Reading an antibody interface on a DUF5666 domain-containing protein

The feature to notice first on this target is an arginine at the end of a helix, where the chain turns into a loop rich in leucine. Its positive charge invites an acidic partner, while its long side chain offers a surface to pack against. The target is a DUF5666 domain-containing protein from a Pseudomonadota bacterium, and the binder is an antibody Fv with a heavy chain (HC) and a light chain (LC). The structures are computed, and so is every verdict on binding, which rests on a predicted score for the interface and not on a measurement.

Target sequence: MFNRKGALLSLSLLLTAPLAVAHHSTANFDQTKEQTITGVVSYFAFTNPHSYIDLEATADPQSGKAEPYKVFAPGRVLLIRYDWLLPDLKAGDKVTITGAPDRKDPHFMYLKSITFASGKVWQRSQQIPE
Starting design: VH: DVQLQESGPSLVKPSQTLSLTCSVTGDSVTSNSWSWIRKFPGNRLEYMGYVSQSGSAYYNPSLKSRISITRDTSKNQYYLDLNSVTTEDTATYYCANYNGYYWGQGTLVTVSA VL: DIVLTQSPATLSVTPGNSVSLSCRASQSIDIFLHWYQQKSHESPRLLIKAADFRMSGIPSRFSGSGSGTDFTLSINSVETEDFGMYFCQQFYSEPWTFGGGTKLEIK

The two are predicted to dock like this:
Amino acid sequence: MFNRKGALLSLSLLLTAPLAVAHHSTANFDQTKEQTITGVVSYFAFTNPHSYIDLEATADPQSGKAEPYKVFAPGRVLLIRYDWLLPDLKAGDKVTITGAPDRKDPHFMYLKSITFASGKVWQRSQQIPE
Amino acid sequence: DVQLQESGPSLVKPSQTLSLTCSVTGDSVTSNSWSWIRKFPGNRLEYMGYVSQSGSAYYNPSLKSRISITRDTSKNQYYLDLNSVTTEDTATYYCANYNGYYWGQGTLVTVSA
Amino acid sequence: DIVLTQSPATLSVTPGNSVSLSCRASQSIDIFLHWYQQKSHESPRLLIKAADFRMSGIPSRFSGSGSGTDFTLSINSVETEDFGMYFCQQFYSEPWTFGGGTKLEIK
């Protein structure tokens, strides 16, 4: 008699999904804190479900040394909905970014605002989920 | 609420400069980018340009440097100057923020000898 | 310049029926498209931003769809207050341009 208690198939499907979901969570960032960095964009990924900005930047202009930072941002669709235009950001631009630092490594940040090379300021709308 | 109101002449002679004012209430003129858009007879709309939050401006190339968009932060106003007008500049002129969330009522400007 | 072609130029409809308005771009504009309504003697009103995002206060009978070059504004069960002009506007590449408009009128 085949007594299957129904536990055989559900476990393997759960193990393949969680890592991809975790990369889109803002829980790793301390939203109660802000840090501001200034530097030069090396790469901008304008994608879904999230975008990101790589840049060589410093939090202390007196240090004289830029370090690599990665700043996560809402996905392409949300950026477009809230008035991020295609010419606003490209590699080589000098920008100032304020964002929430990662709880473990402050070289990772979640975008709160950016001043583009043009002087335009973009602020993350409170209507965008964290 | 943000409100925009156009003011200026309703009649301008050819070759003169068309000058319009947009008065902004409910927002600071430095907290947004502000544009001018015109609607020609026949319902054709043209995006003329905008002044950004930093005070720099973008102009539609079709206006060939005849256009200037400026602002005055103390009066909370921004302006359109369109030089060397012809009868083809007859239109209803709108002020708006650059992404079209807020619009003035529009003002008809006729260019006629 | 990016050309937006709206069709039909005029759309006659009996209130209660549903309609679709077309906007086609001369090149891909991703989702960088707004829809505006302009009633007689009024200023344009932004209905839909970024192809499909309905603005606050706009009735749910309005919806937008499309990406790339082919965009649609749908009005389910047209009401008498909906008659007027409808314009699409791209914000992908400067100069930003408008379509020629569709007049929605009572049949």

Binder residues are numbered sequentially along each chain, not by an antibody scheme. The arginine is target Arg81. In the starting model LC Asp52 forms a salt bridge with it, and LC Asp30 does the same with target Arg76, one helical turn or so earlier. Between these charges lies a greasy patch, made mainly of target Ile80, Leu85 and Leu86, which the LC covers with aromatic side chains. The HC works the other side, around target Asp83 and the strand from Gly119 to Val121. Each design below changes the current lead, which at first is the starting design.

The first design carries LC Phe53→Lys + LC Phe91→Asn. In the current lead, Phe53, in CDR-L2, packs on target Arg81, and Phe91, in CDR-L3, packs on target Ile80 and Leu85. Under this pair of changes, the predicted affinity of the binder moves sharply downward, and the starting design stays the lead. The model places neither new side chain reliably, so there are no new contacts to read. A likely reason is charge and polarity: Lys53 brings a positive charge toward an arginine, and Asn91 puts a polar group against a greasy patch. The two changes come together, so the blame cannot be divided.

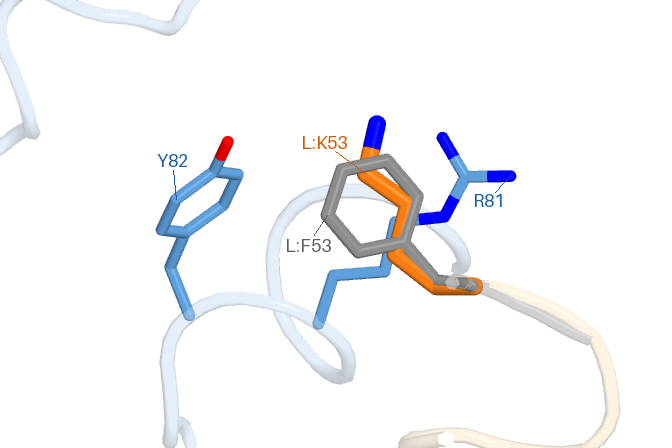
LC Phe53→Lys laid onto the earlier design's pose, with the old side chain in gray, the new one in orange and target Arg81 and Tyr82 in blue. In every panel, a dashed line is a polar contact in that particular model; the text follows the consensus of the predictions, so the two can differ.

The next design carries HC Tyr101→Trp + LC Ile31→Pro. Tyr101, in CDR-H3, hydrogen-bonds to target Asp83, while Ile31, in CDR-L1, packs on target Val77 and Ile80. Once both changes are introduced, the binder becomes a much weaker one by prediction, and the lead is unchanged. Again neither new residue has a trustworthy position. Tryptophan lacks the tyrosine hydroxyl, and proline offers less greasy surface than isoleucine, so either change may contribute. The pair does not say which matters more.

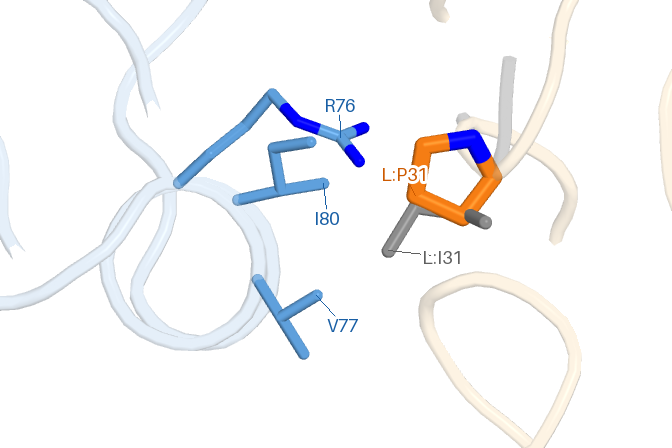
LC Ile31→Pro laid onto the earlier design's pose, with target Arg76, Val77 and Ile80.

Now take HC Asn99→Gln + LC Tyr92→Arg. Asn99, in CDR-H3, both hydrogen-bonds to and packs on target Asp83. Tyr92, in CDR-L3, packs on target Leu86. With these two changes in place, the current lead is outperformed as a predicted binder of the target, and this design takes over as lead. Gln99 still packs on Asp83 but no longer hydrogen-bonds to it, while HC Tyr101 adds packing on the same aspartate. Arg92 forms a salt bridge with target Asp88. That pairing of opposite charges is a plausible source of the gain, though neither change is tested alone here.

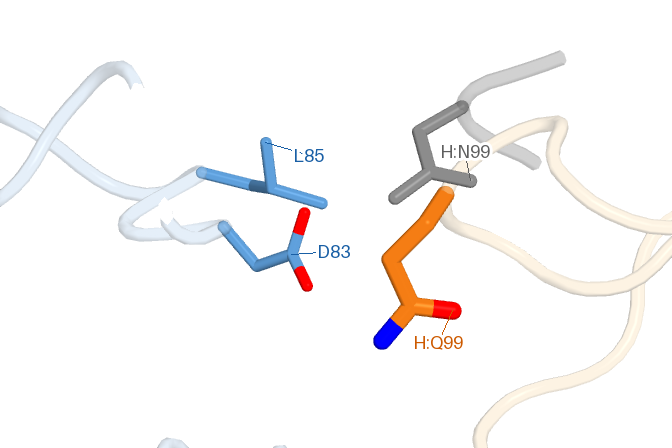
HC Asn99→Gln, with target Asp83 and Leu85.

The following design changes the same CDR-H3 position again, with HC Gln99→Leu. In the lead, Gln99 packs on target Asp83. Engineered into the current lead, the Leu99 change is predicted to loosen binding to the target, so the lead keeps Gln99. Leu99 also packs on Asp83, but elsewhere the model loses a hydrogen bond from HC Tyr50 to target Lys120 and the packing of LC Ile31 on target Val77. The likely reason is polarity: a purely greasy side chain is a poor neighbor for a charged aspartate.

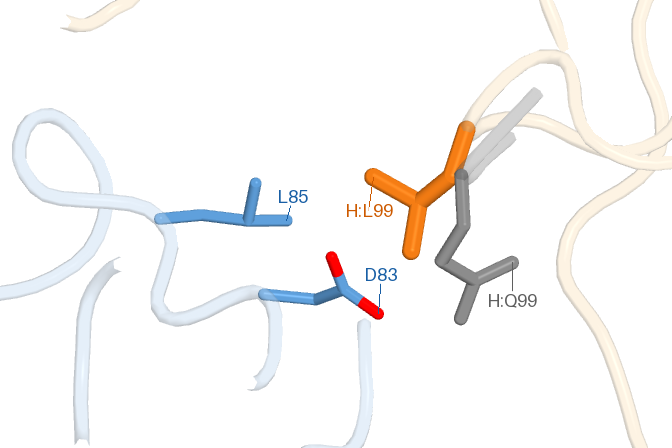
HC Gln99→Leu, with target Asp83 and Leu85.

LC Trp96→Val shrinks a large aromatic side chain in CDR-L3. Trp96 packs on target Leu85. Predicted binding by the Val96 variant resembles that of the current lead, which therefore stays as it is. Val96 makes no lasting contact with the target, and two other contacts go as well: the hydrogen bond from HC Tyr50 to target Lys120 and the packing of LC Phe91 on Leu85. The smaller side chain may simply reach less far, but the contacts do not explain why losing this much costs so little.

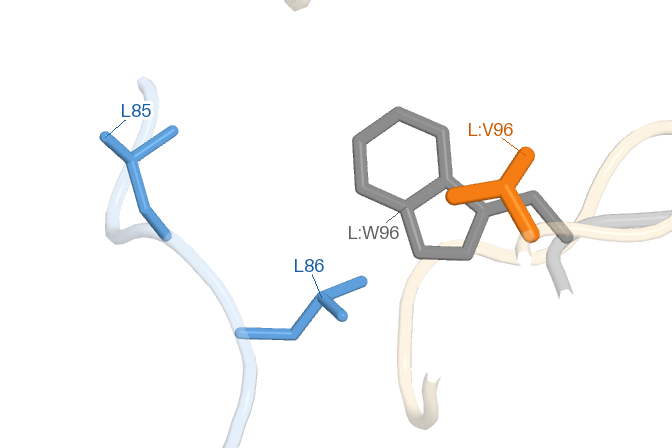
LC Trp96→Val, with target Leu85 and Leu86.

The next design joins HC Ser52→Glu + LC Asp30→Trp. Ser52, in CDR-H2, packs on target Lys120, and Asp30, in CDR-L1, holds the salt bridge with target Arg76. Under this pair, the predicted affinity of the binder drops by a large margin, and the lead is retained. Neither new side chain is placed with confidence. Replacing Asp30 with tryptophan removes the negative charge that faces Arg76, which is a likely part of the loss. A glutamate near Lys120 looks reasonable on charge alone, so its share remains unknown.

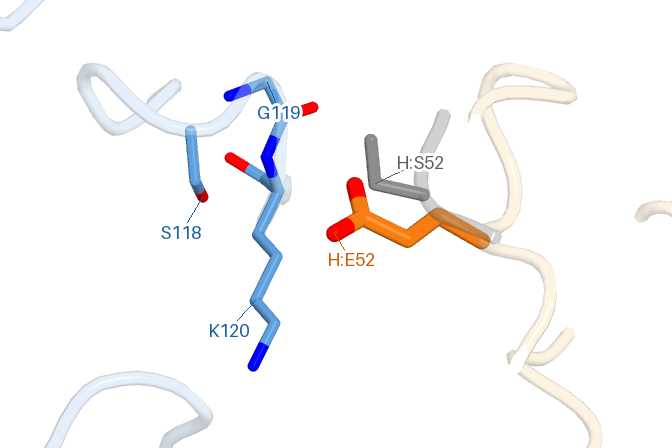
HC Ser52→Glu, with target Ser118, Gly119 and Lys120.

HC Tyr98→Phe removes a single hydroxyl from CDR-H3. Tyr98 packs on target Leu85 and Lys120 and hydrogen-bonds to Lys120. Once the change is introduced, the binder is predicted to be neither tighter nor weaker, and the lead keeps its tyrosine. Phe98 packs on Leu85, Leu86 and Lys120, without the hydrogen bond. The aromatic ring, common to both residues, probably does most of the work here.

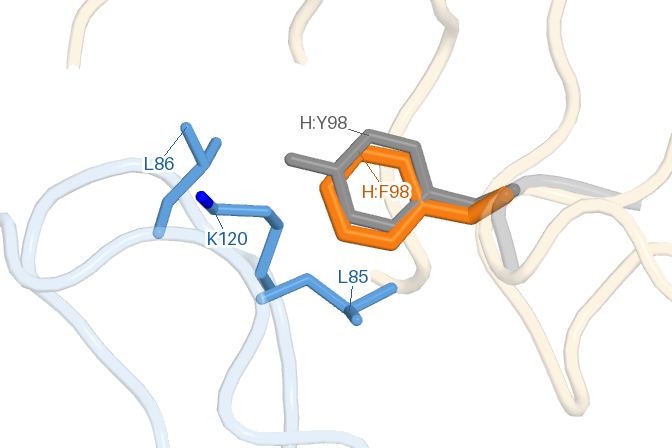
HC Tyr98→Phe, with target Leu85, Leu86 and Lys120.

LC Phe91→Leu returns to the CDR-L3 position that carried asparagine in the first design, this time on its own. Phe91 packs on target Ile80 and Leu85. If this change goes ahead, the current lead is expected to be outperformed as a binder of the target, so Leu91 is carried forward. Leu91 packs on Leu85 but not on Ile80, and the model also loses the packing of HC Ser52 on Lys120 and of HC Tyr101 on Asp83. A shorter list of contacts does not explain a gain. What can be said is that leucine keeps the greasy character this patch seems to want, in a smaller side chain.

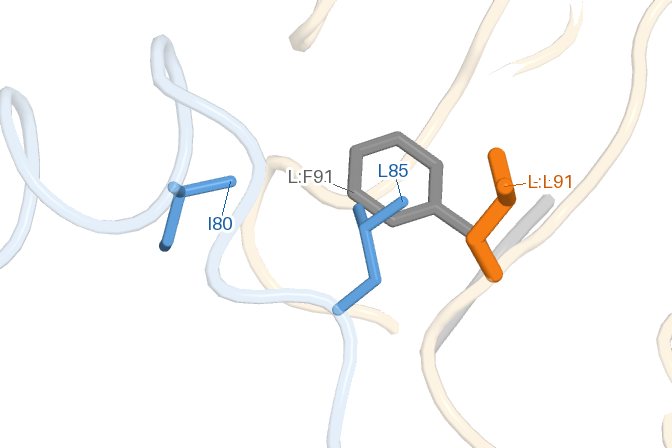
LC Phe91→Leu, with target Ile80 and Leu85.

LC Phe53→Met revisits CDR-L2, where Phe53 packs on target Arg81. Engineered into the current lead, this change preserves predicted binding to the target, and Phe53 remains. Met53 packs on both Arg81 and Tyr82. Around it, HC Ser52 regains its packing on Lys120, and LC Lys49 trades its packing on Arg81 for a salt bridge with target Asp83, while HC Ser56 loses a hydrogen bond to the backbone of target Ser118. Methionine is uncharged and flexible, so it can plausibly stand in for phenylalanine against the arginine.

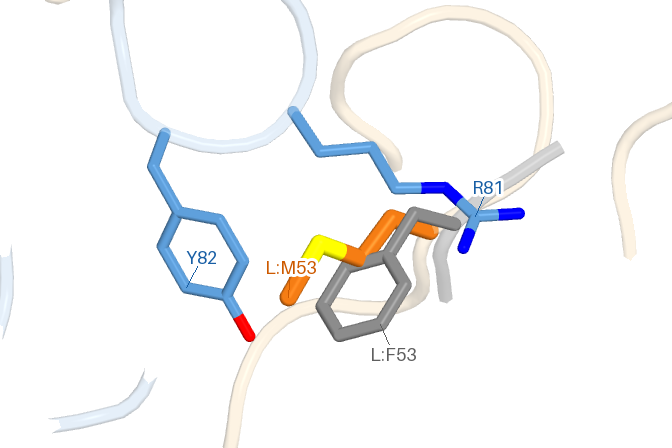
LC Phe53→Met, with target Arg81 and Tyr82.

HC Ser33→Ala trims a small residue in CDR-H1. Ser33 has only a marginal contact with target Lys120. Predicted binding by the Ala33 variant is level with that of the current lead, so the serine stays. Ala33 has no stable contact. Elsewhere, HC Ser52 packs on Lys120 and HC Tyr98 hydrogen-bonds to the backbone of Leu85, while LC Arg92 no longer packs on target Pro87. The likely reason is that so slight a contact leaves little to lose.

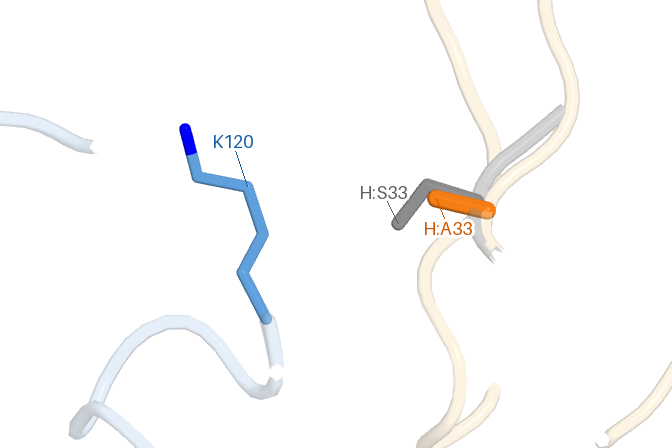
HC Ser33→Ala, with target Lys120.

HC Ser56→Asp adds a negative charge in CDR-H2. Ser56 hydrogen-bonds to the backbone of target Ser118. Under this change, the predicted affinity of the binder does not move appreciably, and the lead is unaltered. Asp56 keeps only a glancing contact with Ser118, while HC Ser52 packs on Lys120. The hydrogen bond from Ser56 may therefore contribute little, or the Ser52 contact may offset its loss.

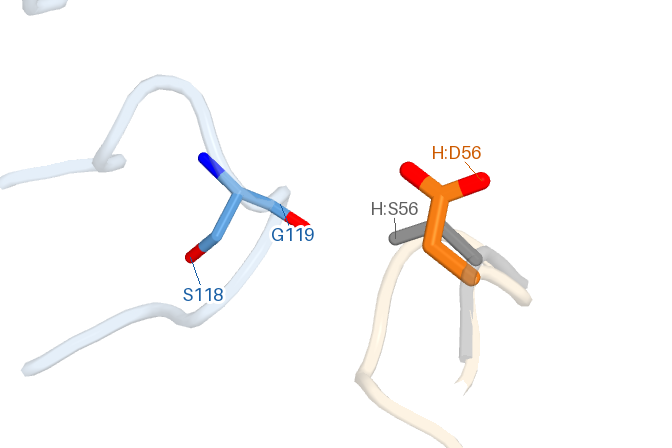
HC Ser56→Asp, with target Ser118 and Gly119.

LC Trp96→Val now appears a second time, on a lead that has Leu91 in place of Phe91. Trp96 again packs on target Leu85. Once the change is introduced, the binder becomes a tighter one by prediction, and Val96 joins the lead. Val96 packs on target Leu86. HC Ser52 packs on Lys120, HC Ser54 makes a backbone-to-backbone hydrogen bond with Gly119, and HC Tyr98 hydrogen-bonds to the backbone of Leu85. In exchange, LC Arg92 loses both its packing on Pro87 and its salt bridge with Asp88, and LC Glu94 loses a salt bridge with Lys120. Since Leu91 is the only difference between the two leads, the value of Val96 seems to depend on its neighbor, perhaps because two smaller greasy side chains settle together better.

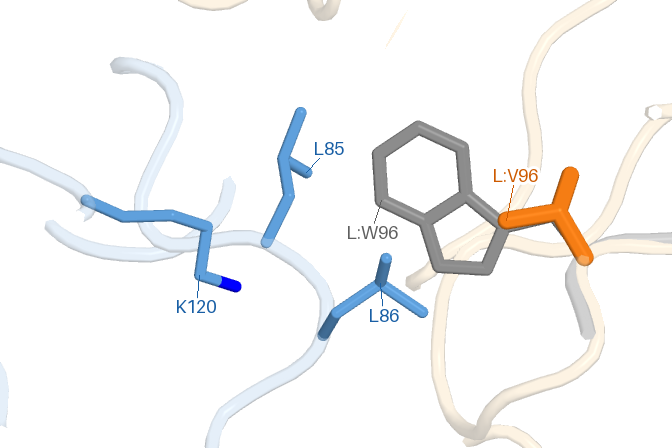
LC Trp96→Val on the lead with Leu91, with target Leu85, Leu86 and Lys120.

HC Gln99→Arg places a positive charge where Gln99 packs on target Asp83. If this change goes ahead, the current lead is expected to remain much the better binder of the target, and it stands. Arg99 packs on Asp83 and Leu85 and hydrogen-bonds to the backbone of target Val121, and LC Glu94 regains its salt bridge with Lys120. Lost are the hydrogen bonds of HC Ser56 to Ser118 and of HC Tyr98 to Leu85, along with the packing of LC Ile31 on Val77. Opposite charges might suggest a good match, yet the model shows no salt bridge to Asp83. The larger side chain may disturb its surroundings, but the contacts do not fully account for so large a drop.

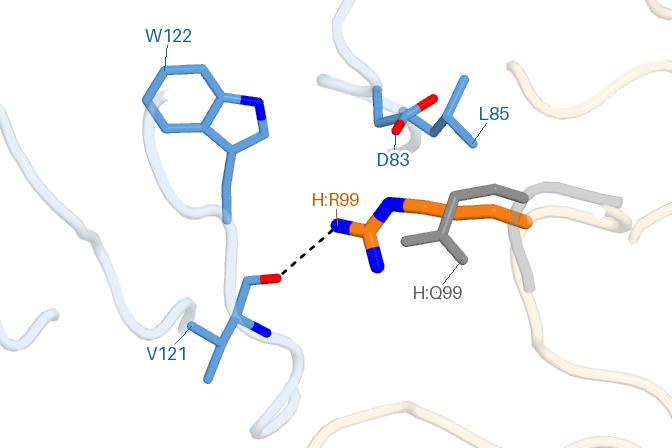
HC Gln99→Arg, with target Asp83, Leu85, Val121 and Trp122.

LC Phe32→Tyr adds one hydroxyl in CDR-L1. Phe32 packs on target Phe46, Ile80, Leu85 and Pro87. Engineered into the current lead, the Tyr32 change is predicted to weaken binding to the target, so Phe32 stays. Tyr32 packs only on Ile80 and Leu85, though it hydrogen-bonds to the backbone of target Trp84, and LC Arg92 regains its salt bridge with Asp88. The added polar group probably suits this greasy pocket poorly, and the new polar contacts do not make up for it.

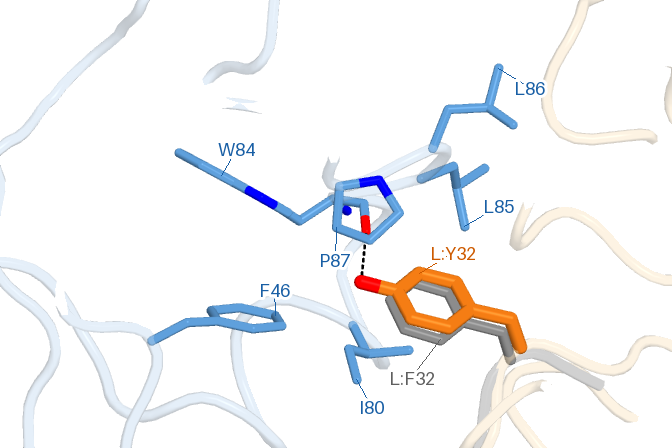
LC Phe32→Tyr, with target Phe46, Ile80, Trp84, Leu85, Leu86 and Pro87.

The best design overall is therefore the lead that gained Val96. It differs from the start by HC Asn99→Gln and by LC Leu91, Arg92 and Val96, and it is predicted to bind far better than the starting design.

Final design: VH: DVQLQESGPSLVKPSQTLSLTCSVTGDSVTSNSWSWIRKFPGNRLEYMGYVSQSGSAYYNPSLKSRISITRDTSKNQYYLDLNSVTTEDTATYYCANYQGYYWGQGTLVTVSA VL: DIVLTQSPATLSVTPGNSVSLSCRASQSIDIFLHWYQQKSHESPRLLIKAADFRMSGIPSRFSGSGSGTDFTLSINSVETEDFGMYFCQQLRSEPVTFGGGTKLEIK

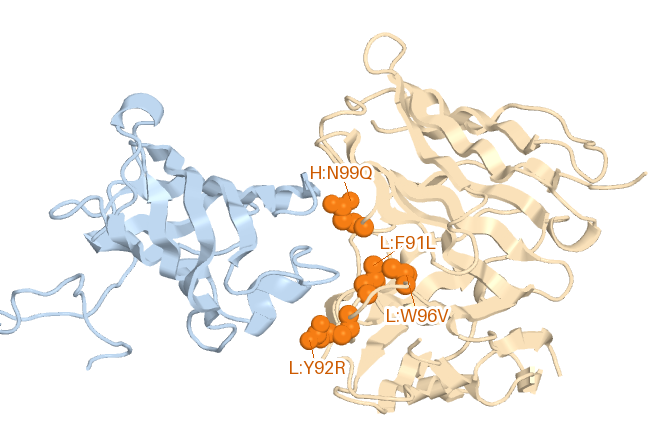
The whole final complex, with the target in pale blue, the binder in pale orange and the side chains that differ from the start as orange spheres.

What does this target want from a binder? The predictions favor a greasy light-chain center facing target Ile80, Leu85 and Leu86. LC position 32 favors phenylalanine over tyrosine, and position 91 favors leucine over phenylalanine. Position 96 favors valine once Leu91 is present. Around this center, acidic residues at LC 30 and 52 match target Arg76 and Arg81; Asp52 is never varied, and Asp30 is replaced only alongside another change. LC position 53 accepts phenylalanine or methionine against Arg81, and a lysine there is best avoided on charge grounds, though it too was tried only in a pair.

On the heavy chain, position 99 favors a polar, uncharged glutamine beside target Asp83, over leucine and especially over arginine. Position 98 wants an aromatic ring, with or without the hydroxyl, and Tyr101 is worth keeping for its contact with Asp83. Positions 33 and 56 tolerate the changes tried. Arg92 on the LC arrived with Gln99, and its salt bridge is absent from the final model, so its own value remains open. The broader lesson is to keep polar groups out of the greasy center, to match charge at its rim, and to retest a change when its neighbor changes.